Client: I'm starting from a nanobody against an HNH endonuclease from Bacteroidota, possibly one domain of the full protein. How does it sit on the target?
Target sequence: MDKEDSYRKLLFDKRWLEKKARIIQRDNCQCKICGSNWHLVVHHKQYHVHKNSGKKFLPWEYDDKYLVTLCESCHKKGHDLYDIPVKFI
Starting nanobody: QVQLVESGGGLVQAGGSLRLSCAASGFTVSKQNMHWYRQAPGKEREWVAAIIGRKGSTHYADSVKGRFTISRDNAKNTVYLQMNSLKPEDTAVYYCNVDVPTRDDYPIDYWGQGTQVTVSA

Predicted starting complex, target first:
């Protein structure tokens, strides 16, 4: 598996960039935890896996309710402290 | 660098048992979402089992529930798949997989090379 190249392809996919921009705009270009407008990322509140195939959902395949804008600092702290739920759909 | 190395596959008669191992390096198995998948010749890759996060909650595909058990040994940084009551339809290459979080909260997943399991009638 081509780990770094595959990640870069997903990161720069137009579908993800458009979804990301829409979520950041929905969240008023601010981190939902601390209010920072600096170095924003879009956080997936859950990870979804297809029950039949075991394929993982692509970043843009989530309903907006599963996405939230965070600054990089709050995002990293969250991953250090909490597990992201995994749902098999 | 993340690496996963599967072992423990082989030929076994139906009704038998095997334990697969996935030795991990470059990350700590106790903190990540780890999966087993399998792929039979001519078929799509199929999810088998998962051990999720720090709590280590376990999840199984319906086809293996009650027969397979995923577990981990944090001291050895290794994930296991205990396969009991094996059937010919369990014949496949078994792959270990890990989700590694990244800066952009879309994890990079890594795959091992796979280990062959063959179950004879």
């Amino acid at each position: 598996m081509d780990k770094e190249d595959s990640y870069r392809k997903l990161l720069f996919d137009k579908r993800w960039l458009e979804k990301k921009a829409r979520i950041i705009q929905r969240d008023n270009c601010q981190c939902k935890i601390c209010g920072s407008n600096w170095h924003l990322v879009v956080h997936h509140k859950q990870y979804h896996v297809h029950k039949n195939s075991g394929k993982k959902f692509l970043p843009w395949e989530y309903d907006d309710k599963y996405l939230v804008t965070l600054c990089e600092s709050c995002h990293k702290k969250g991953h250090d402290l909490y597990d992201i739920p995994v749902k098999f759909i | 660098q993340v690496q996963l190395v599967e072992s423990g596959g082989g030929l076994v008669q139906a009704g038998g048992s095997l334990r697969l191992s996935c030795a991990a390096s470059g990350f700590t198995v106790s903190k990540q979402n780890m999966h087993w998948y399998r792929q039979a010749p001519g078929k799509e890759r199929e999810w088998v089992a998962a051990i999720i996060g720090r709590k280590g909650s376990t999840h199984y595909a319906d086809s293996v529930k009650g027969r397979f058990t995923i577990s981990r040994d944090n001291a050895k940084n290794t994930v296991y798949l205990q396969m009991n009551s094996l059937k010919p339809e369990d014949t496949a290459v078994y792959y270990c997989n890990v989700d590694v979080p990244t800066r952009d909260d879309y994890p990079i997943d890594y795959w091992g090379q796979g280990t062959q399991v063959t179950v004879s009638a």

Consultant: Everything here, structures and binding effects alike, is computed; nothing is measured in a laboratory. Numbering is sequential along each chain. In the model, the binder's third loop (CDR3) does most of the work. Its Tyr106 packs on target Leu10 and Pro59, Ile108 on target Lys3 and Tyr7, and Asp99 and Asp109 form salt bridges with target Lys56. From the second loop (CDR2), Arg54 pairs with target Asp83. This is the first baseline.

Client: First design: R54Y in CDR2, with P101L and R103F in CDR3. True or false: it would outperform the baseline in binding the target?

Consultant: False; it is predicted to underperform by a wide margin, so the baseline stays. Arg54 has a salt bridge with target Asp83 and hydrogen bonds to the backbone of His79 and Asp80. Pro101 packs on target His79, and Arg103 pairs with target Glu72. The new side chains have no reliable modelled placement. A likely factor is the loss of two positive charges that face acids, though the three changes can't be separated.

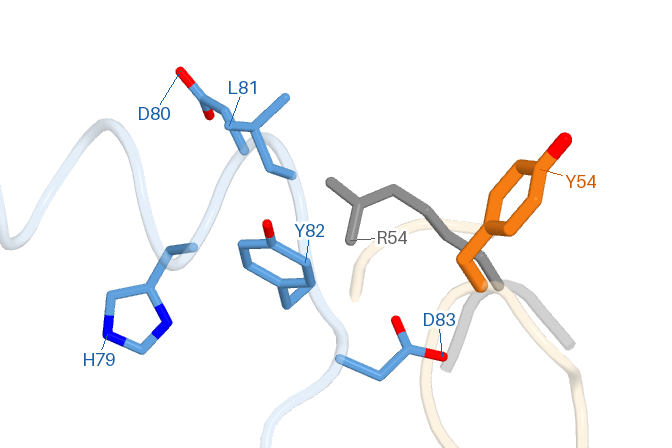
Close-up of R54Y near target His79, Asp80 and Asp83, with the old side chain gray, the new one orange and the target's residues blue. Only one of the repeated predictions is pictured each time, with dashes for its possible hydrogen bonds; some don't hold up in repeat predictions, and the text doesn't count them.

Client: Next, three CDR3 changes to that same baseline: D105S, I108N and Y110D. Would you expect them to help the binder engage the target?

Consultant: No, they should hinder engagement badly, by prediction, and the baseline is kept. Asp105 makes a backbone hydrogen bond to target His44, Ile108 packs on target Lys3 and Tyr7, and Tyr110 also packs on Lys3. The replacements can't be placed with confidence. Perhaps small, polar Asn108 is a poor substitute for a greasy side chain, but the design doesn't isolate it.

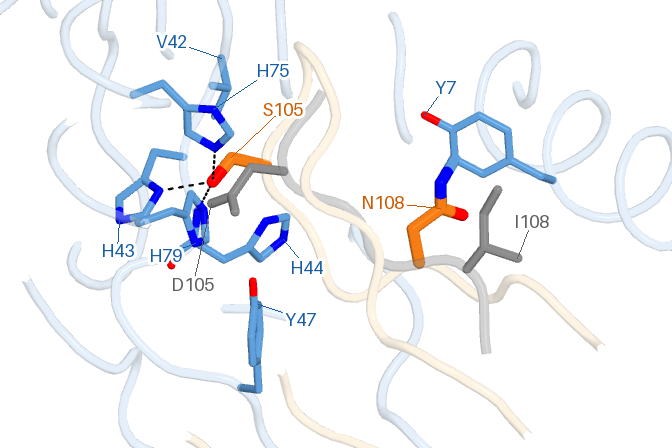
Close-up of D105S and I108N, with target Tyr7, Val42 and His44 among the residues drawn.

Client: Then D99N, Y106R and Y110F, again all in CDR3. Describe how this design binds compared with the baseline.

Consultant: It is predicted to bind far more weakly, and the baseline holds. Asp99 has a salt bridge with target Lys56, which a neutral Asn can't form. Tyr106 packs on target Leu10 and Pro59, while Tyr110 packs on Lys3. No dependable pose exists for the new residues. One plausible reason is that Arg106 brings charge to a largely nonpolar patch.

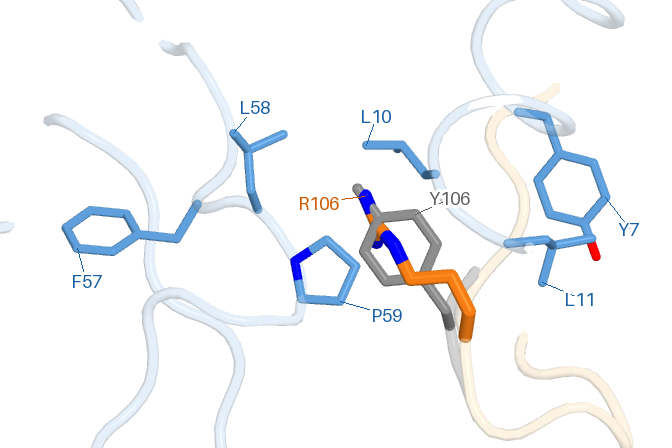
Close-up of Y106R, with target Leu10, Leu11 and Pro59 among the residues drawn.

Client: Now H59Y in CDR2, plus P101T and P107E in CDR3. Could you say whether the binder attaches better than before?

Consultant: No, it is predicted to attach less well, so the baseline is unchanged. His59 packs on target Phe88, Pro101 on target His79 and Pro107 on target Tyr47. The model is unsure where the replacements go. Glu107 may suit the aromatic Tyr47 poorly because it is charged, but any of the three could be responsible.

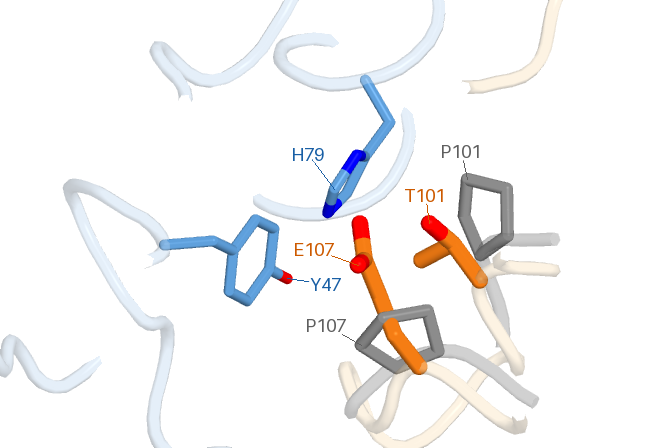
Close-up of P107E and P101T beside target Tyr47 and His79.

Client: A single change, then: Y106L in CDR3. If we swap it in, does the binder hold on any differently?

Consultant: Not really; the prediction is about the same, and the baseline keeps Tyr106. Leu106 still packs on target Leu10 and Pro59 and adds Tyr7, Leu11 and Trp16. Asp105 now reaches target His44 through its side chain instead of its backbone. Leucine presumably suits this patch because it is nonpolar too. Why the wider contact brings no gain, the contacts don't show.

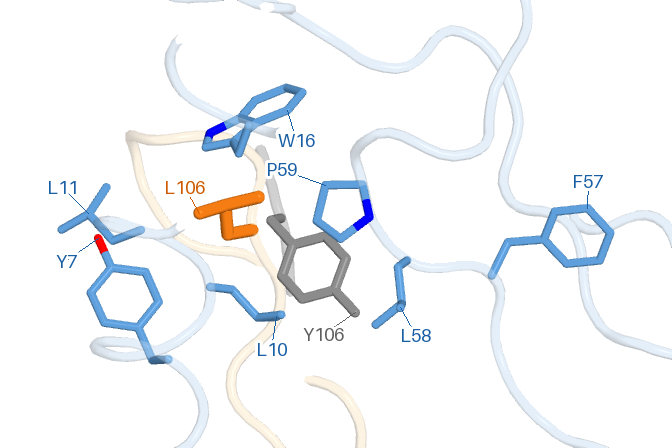
Close-up of Y106L, with target Leu10, Leu11, Trp16 and Pro59 among the residues drawn.

Client: R54P in CDR2, with D104E and Y110N in CDR3. True or false: this one would outperform the baseline?

Consultant: False; it is predicted to underperform, and the baseline remains. Arg54 again gives up its place beside target Asp83, Asp104 packs on target Leu11, and Tyr110 packs on Lys3. None of the new side chains is placed confidently. Proline can't form Arg54's salt bridge, which may contribute, though the other two changes may matter as much.

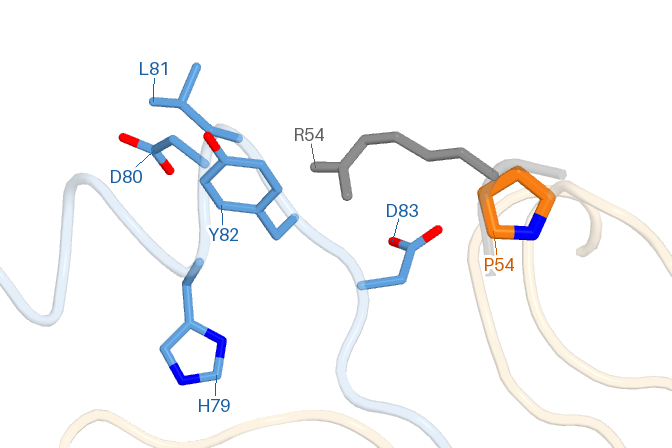
Close-up of R54P, with target His79, Asp80 and Asp83 among the residues drawn.

Client: P101I alone, in CDR3. Would you expect it to help?

Consultant: No, engagement seems unaffected in the prediction, and the baseline keeps Pro101. Ile101 still packs on target His79 and adds Tyr47, as a larger nonpolar side chain might. Meanwhile Asp105 loses its backbone hydrogen bond to target His44. The gain and the loss may offset each other.

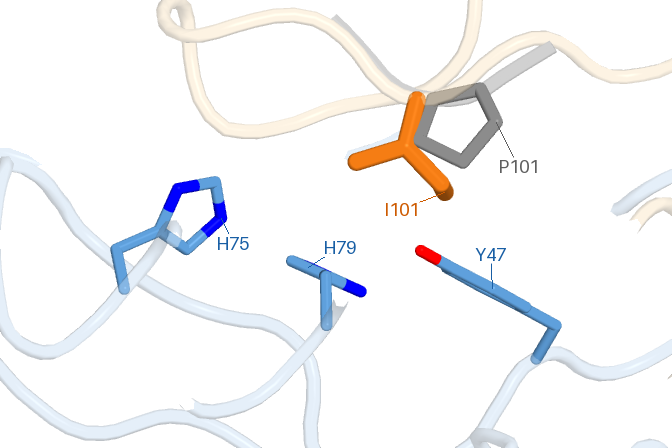
Close-up of P101I near target Tyr47, His75 and His79.

Client: K55R in CDR2, with D104W and I108Y in CDR3. Describe how that design binds compared with the baseline.

Consultant: It is predicted to bind more tightly, and it becomes the new baseline. Tyr108 keeps the packing on target Lys3 and Tyr7, adds Glu4, and hydrogen-bonds to Glu4's backbone. Trp104 packs on target Leu11, as Asp104 did, and residue 55 only grazes Asp83 either way. Arg103 loses its salt bridge with target Glu72. Tyr108, both aromatic and able to hydrogen-bond, is a reasonable candidate for the gain, but the changes came together.

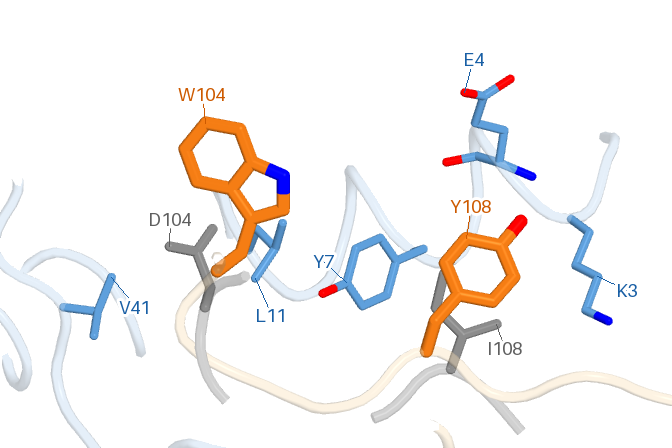
Close-up of I108Y and D104W, with target Lys3, Glu4, Tyr7 and Leu11 among the residues drawn.

Client: On that new baseline, R54N alone, in CDR2. Does the binder attach better than before?

Consultant: No, about as before, according to the prediction, so Arg54 stays. Asn54 gives up the salt bridge with target Asp83 and the side chain's hydrogen bond to Asp80's backbone. It keeps its own backbone hydrogen bond to Asp83. That surviving bond may soften the loss, but the contacts don't fully explain a tie.

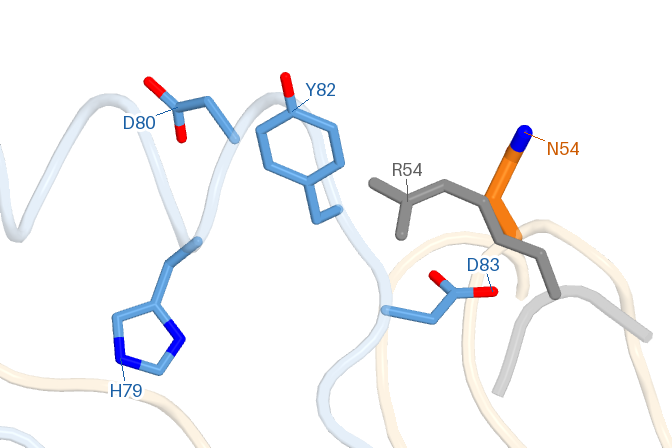
Close-up of R54N near target His79, Asp80, Tyr82 and Asp83.

Client: G53V in CDR2, with D105R and Y108N in CDR3. If we swap these in, does the hold change?

Consultant: Yes, it loses hold, and the predicted drop is large; the baseline stands. Gly53 sits lightly against target Asp83, and Asp105 lightly against Val41, Val42 and His44. Tyr108 has the richer contacts, with target Lys3, Glu4 and Tyr7. The new side chains have no trustworthy placement. Asn108 lacks the aromatic ring, a likely but unproven part of the loss.

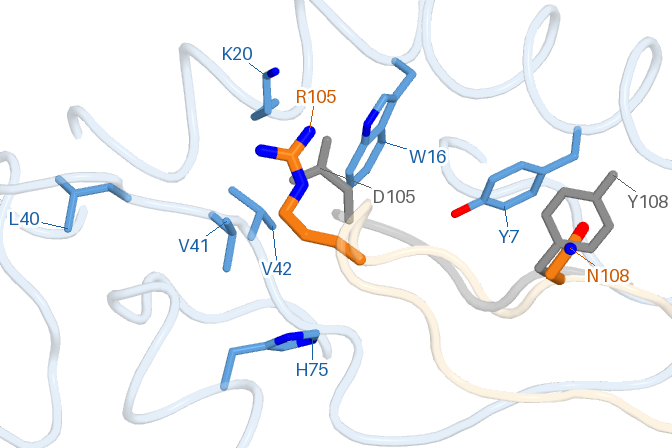
Close-up of D105R and Y108N, with target Tyr7, Lys20, Val41 and Val42 among the residues drawn.

Client: G53S in CDR2, with T102S and P107W in CDR3. True or false: it would outperform the baseline?

Consultant: False; it is predicted to fall far short, and the baseline is kept. Thr102 hydrogen-bonds to target Tyr7, Pro107 packs on target Tyr47, and Gly53 only brushes Asp83. The model can't settle the replacements. Ser102 still has a hydroxyl, so the much bulkier Trp107 is perhaps the likelier problem, but that is a guess.

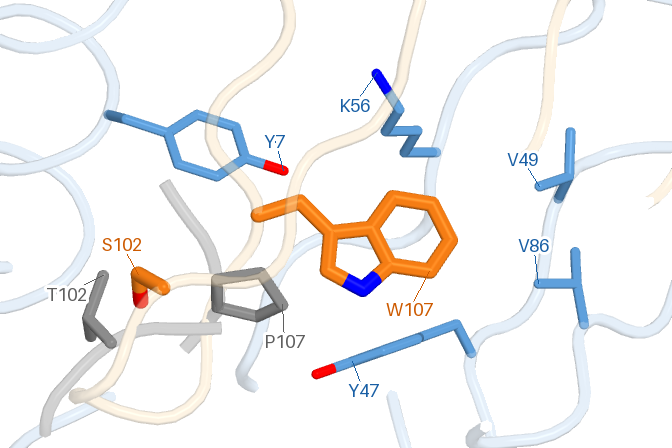
Close-up of P107W and T102S, with target Tyr7, Tyr47 and Lys56 among the residues drawn.

Client: H35W alone, at the end of the first loop (CDR1). Would you expect it to help?

Consultant: Yes, it should help, by prediction, and it joins the baseline. His35 packs only on target Lys56. Trp35 keeps that contact and adds Val49, Val86 and Phe88. A large aromatic side chain probably suits this mostly nonpolar pocket, and here the gain belongs to one change.

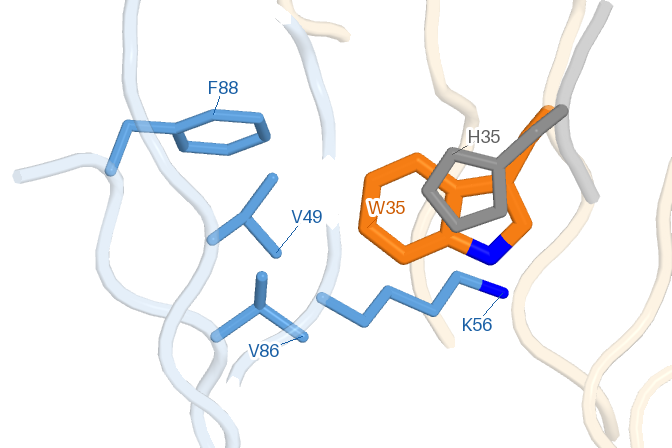
Close-up of H35W among target Val49, Lys56, Val86 and Phe88.

Client: With Trp35 in place, G53T in CDR2 plus T102R and R103A in CDR3. How does that design bind compared with the baseline?

Consultant: It is predicted to bind far more weakly, so the baseline stays. There are gains: Thr53 hydrogen-bonds to target Asp83, and Arg102 forms a salt bridge with target Glu4. But Thr102's hydrogen bond to target Tyr7 goes, Ala103 can't keep Arg103's salt bridge with Glu72, and Arg54 loses its backbone hydrogen bond to Asp83. These losses may outweigh the gains, though the contacts don't account for so large a drop.

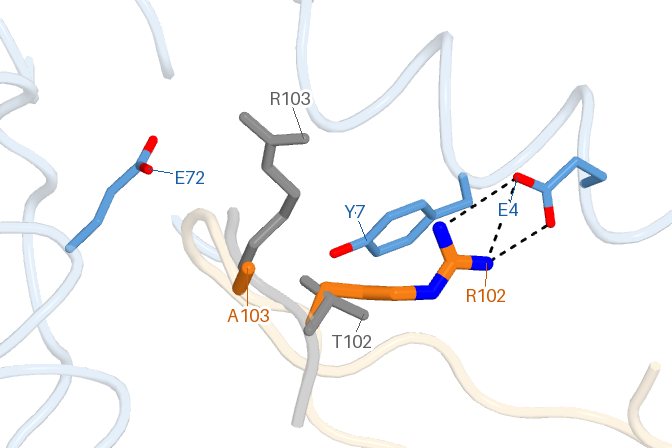
Close-up of R103A and T102R near target Glu4, Tyr7 and Glu72.

Client: R54S in CDR2, with R103P and W104G in CDR3. Does the binder attach better than before?

Consultant: No, it is predicted to attach less well, and the baseline is unchanged. Ser54 keeps two hydrogen bonds to target Asp83 but not the salt bridge. Pro103 loses the salt bridge with target Glu72, and Gly104 loses the packing on Leu11. Tyr108 also lets go of target Lys3 and Glu4's backbone. Glycine has no side chain to pack with, which may be part of it.

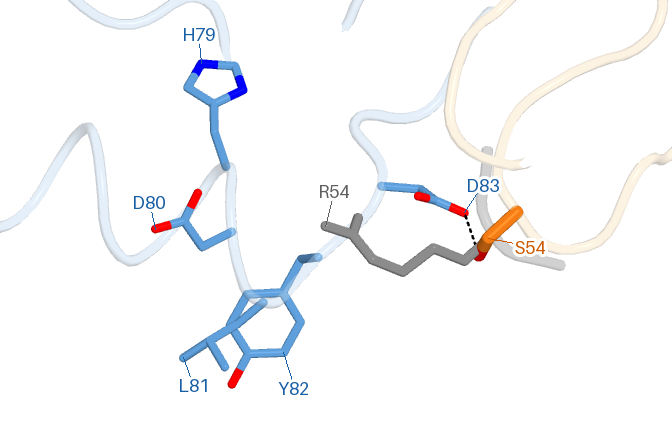
Close-up of R54S, with target His79, Asp80 and Asp83 among the residues drawn.

Client: K31R in CDR1, G53Q in CDR2 and D109P in CDR3. If we swap these in, does the hold change?

Consultant: Yes, it is predicted to hold on better, and this is the new baseline. Lys31 had no steady contact; Arg31 forms a salt bridge with target Asp83 and hydrogen bonds to the backbone of His79 and Asp80. Gln53 packs on Asp83 and hydrogen-bonds to Ile84's backbone. In exchange, Arg54 loses its bonds to the His79 and Asp80 backbone, and Pro109 gives up the salt bridge with Lys56. The new contacts around acidic Asp83 may outweigh that, but no single change earns the credit.

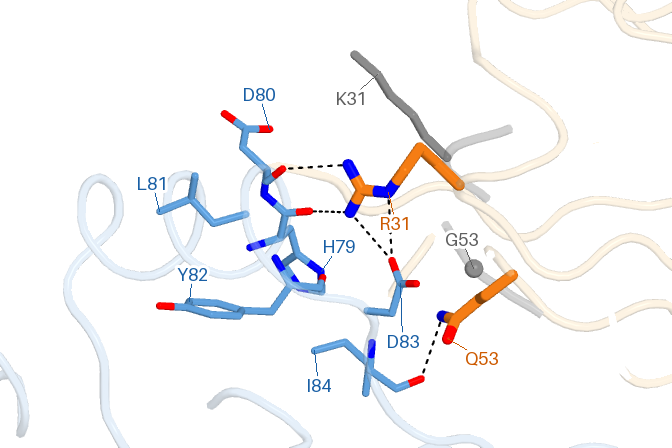
Close-up of K31R and G53Q, with target His79, Asp80, Asp83 and Ile84 among the residues drawn.

Client: From there, Q53G returns CDR2 to glycine, with R103N and Y106L in CDR3. True or false: it would outperform the baseline?

Consultant: True; it is predicted to outperform it, and it takes over as the baseline. Leu106 packs on target Tyr7, Leu10, Leu11, Trp16 and Pro59, where Tyr106 packed on Leu10, His44 and Pro59. Asn103 still packs on target Glu72 without the salt bridge, and Gly53 drops Gln53's contacts. Leucine's nonpolar fit may help, yet Y106L alone tied earlier, so the gain may depend on the company it keeps.

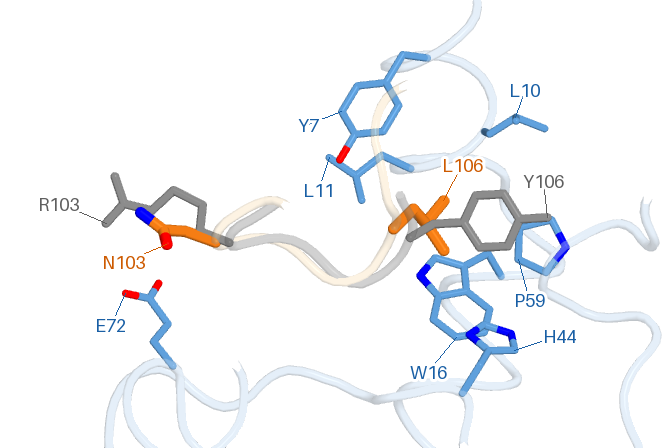
Close-up of Y106L and R103N, with target Leu10, Leu11, Trp16 and Glu72 among the residues drawn.

Client: A50S in CDR2, with T102D and N103Q in CDR3. Would you expect this to help?

Consultant: No, it should hinder engagement, by prediction, and the baseline stays. Residue 50 has little contact before or after. Asp102 loses Thr102's hydrogen bond to target Tyr7, and Gln103 loses the packing on Glu72. Nearby, Asp105 stops packing on target Trp16 and Lys20. Those combined losses plausibly explain the result, without singling out one change.

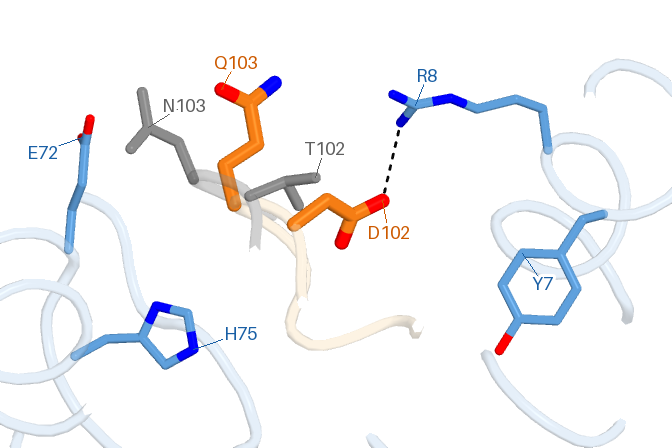
Close-up of T102D and N103Q near target Tyr7, Arg8, Glu72 and His75.

Client: R31K in CDR1, with I52W and R54Y in CDR2. How does it bind compared with the baseline?

Consultant: It is predicted to bind more weakly, so the baseline stands. Lys31 loses Arg31's hydrogen bond to Asp80's backbone. Tyr54 keeps a backbone hydrogen bond to target Asp83 but can't form the salt bridge. Trp52 adds packing on target Phe88, just as Trp35 loses its own there. The missing charge at 54 may matter, though R54N alone tied.

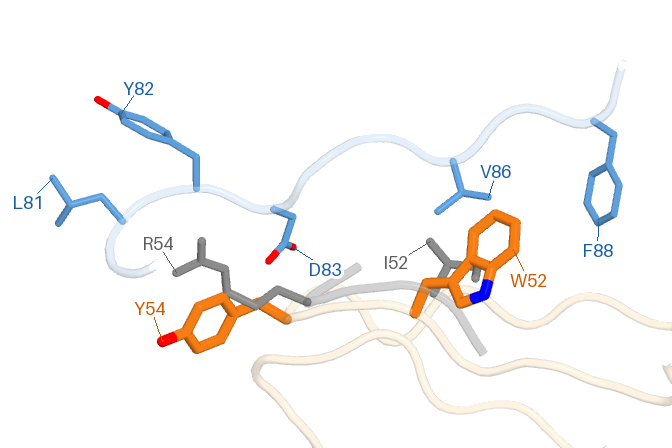
Close-up of R54Y and I52W near target Leu81, Asp83, Val86 and Phe88.

Client: That was the last design. Which one stands as the best?

Consultant: The one that brought in Q53G, R103N and Y106L. It is predicted to bind far better than the starting nanobody, and its modelled interface is confident.
Best design: QVQLVESGGGLVQAGGSLRLSCAASGFTVSRQNMWWYRQAPGKEREWVAAIIGRRGSTHYADSVKGRFTISRDNAKNTVYLQMNSLKPEDTAVYYCNVDVPTNWDLPYPYWGQGTQVTVSA

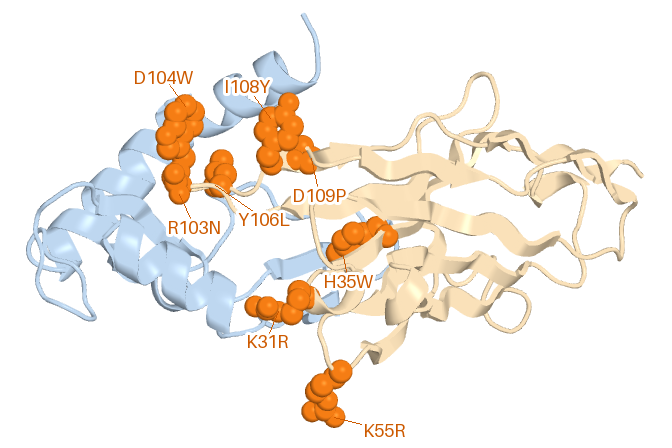
The whole complex, target pale blue and binder pale orange, with side chains that differ from the start as orange spheres.

Client: So what does this target want from a binder?

Consultant: The predictions favor a broad nonpolar contact framed by a few well-placed charges. The clearest lesson is at position 35, where a large aromatic reaches target Val49, Val86 and Phe88. Position 106 wants a nonpolar or aromatic side chain against Leu10, Leu11 and Pro59; Tyr and Leu both serve, while Arg appears only in a failing set. At 108, Tyr looks best, and Asn sits in two heavy losses. Trp104 came in with a gain, while Glu and Gly there came with losses.

For charge, keep Asp99 facing target Lys56 and Asp105 near Lys20. Arg31 and Arg54 suit the stretch around Asp83, though Asn54 alone ties, so that charge isn't strictly required. Thr102 is worth keeping for Tyr7: Ser, Arg and Asp all arrived in losing sets. Position 103 tolerates Asn in place of Arg, but Phe, Ala, Pro and Gln came with losses.

Be wary of Glu or Trp at 107, of replacing Tyr110, and of Val, Ser or Thr at 53, where Gly and Gln both appear in improved designs. Most of these cautions come from combined changes, so they are leanings, not rules.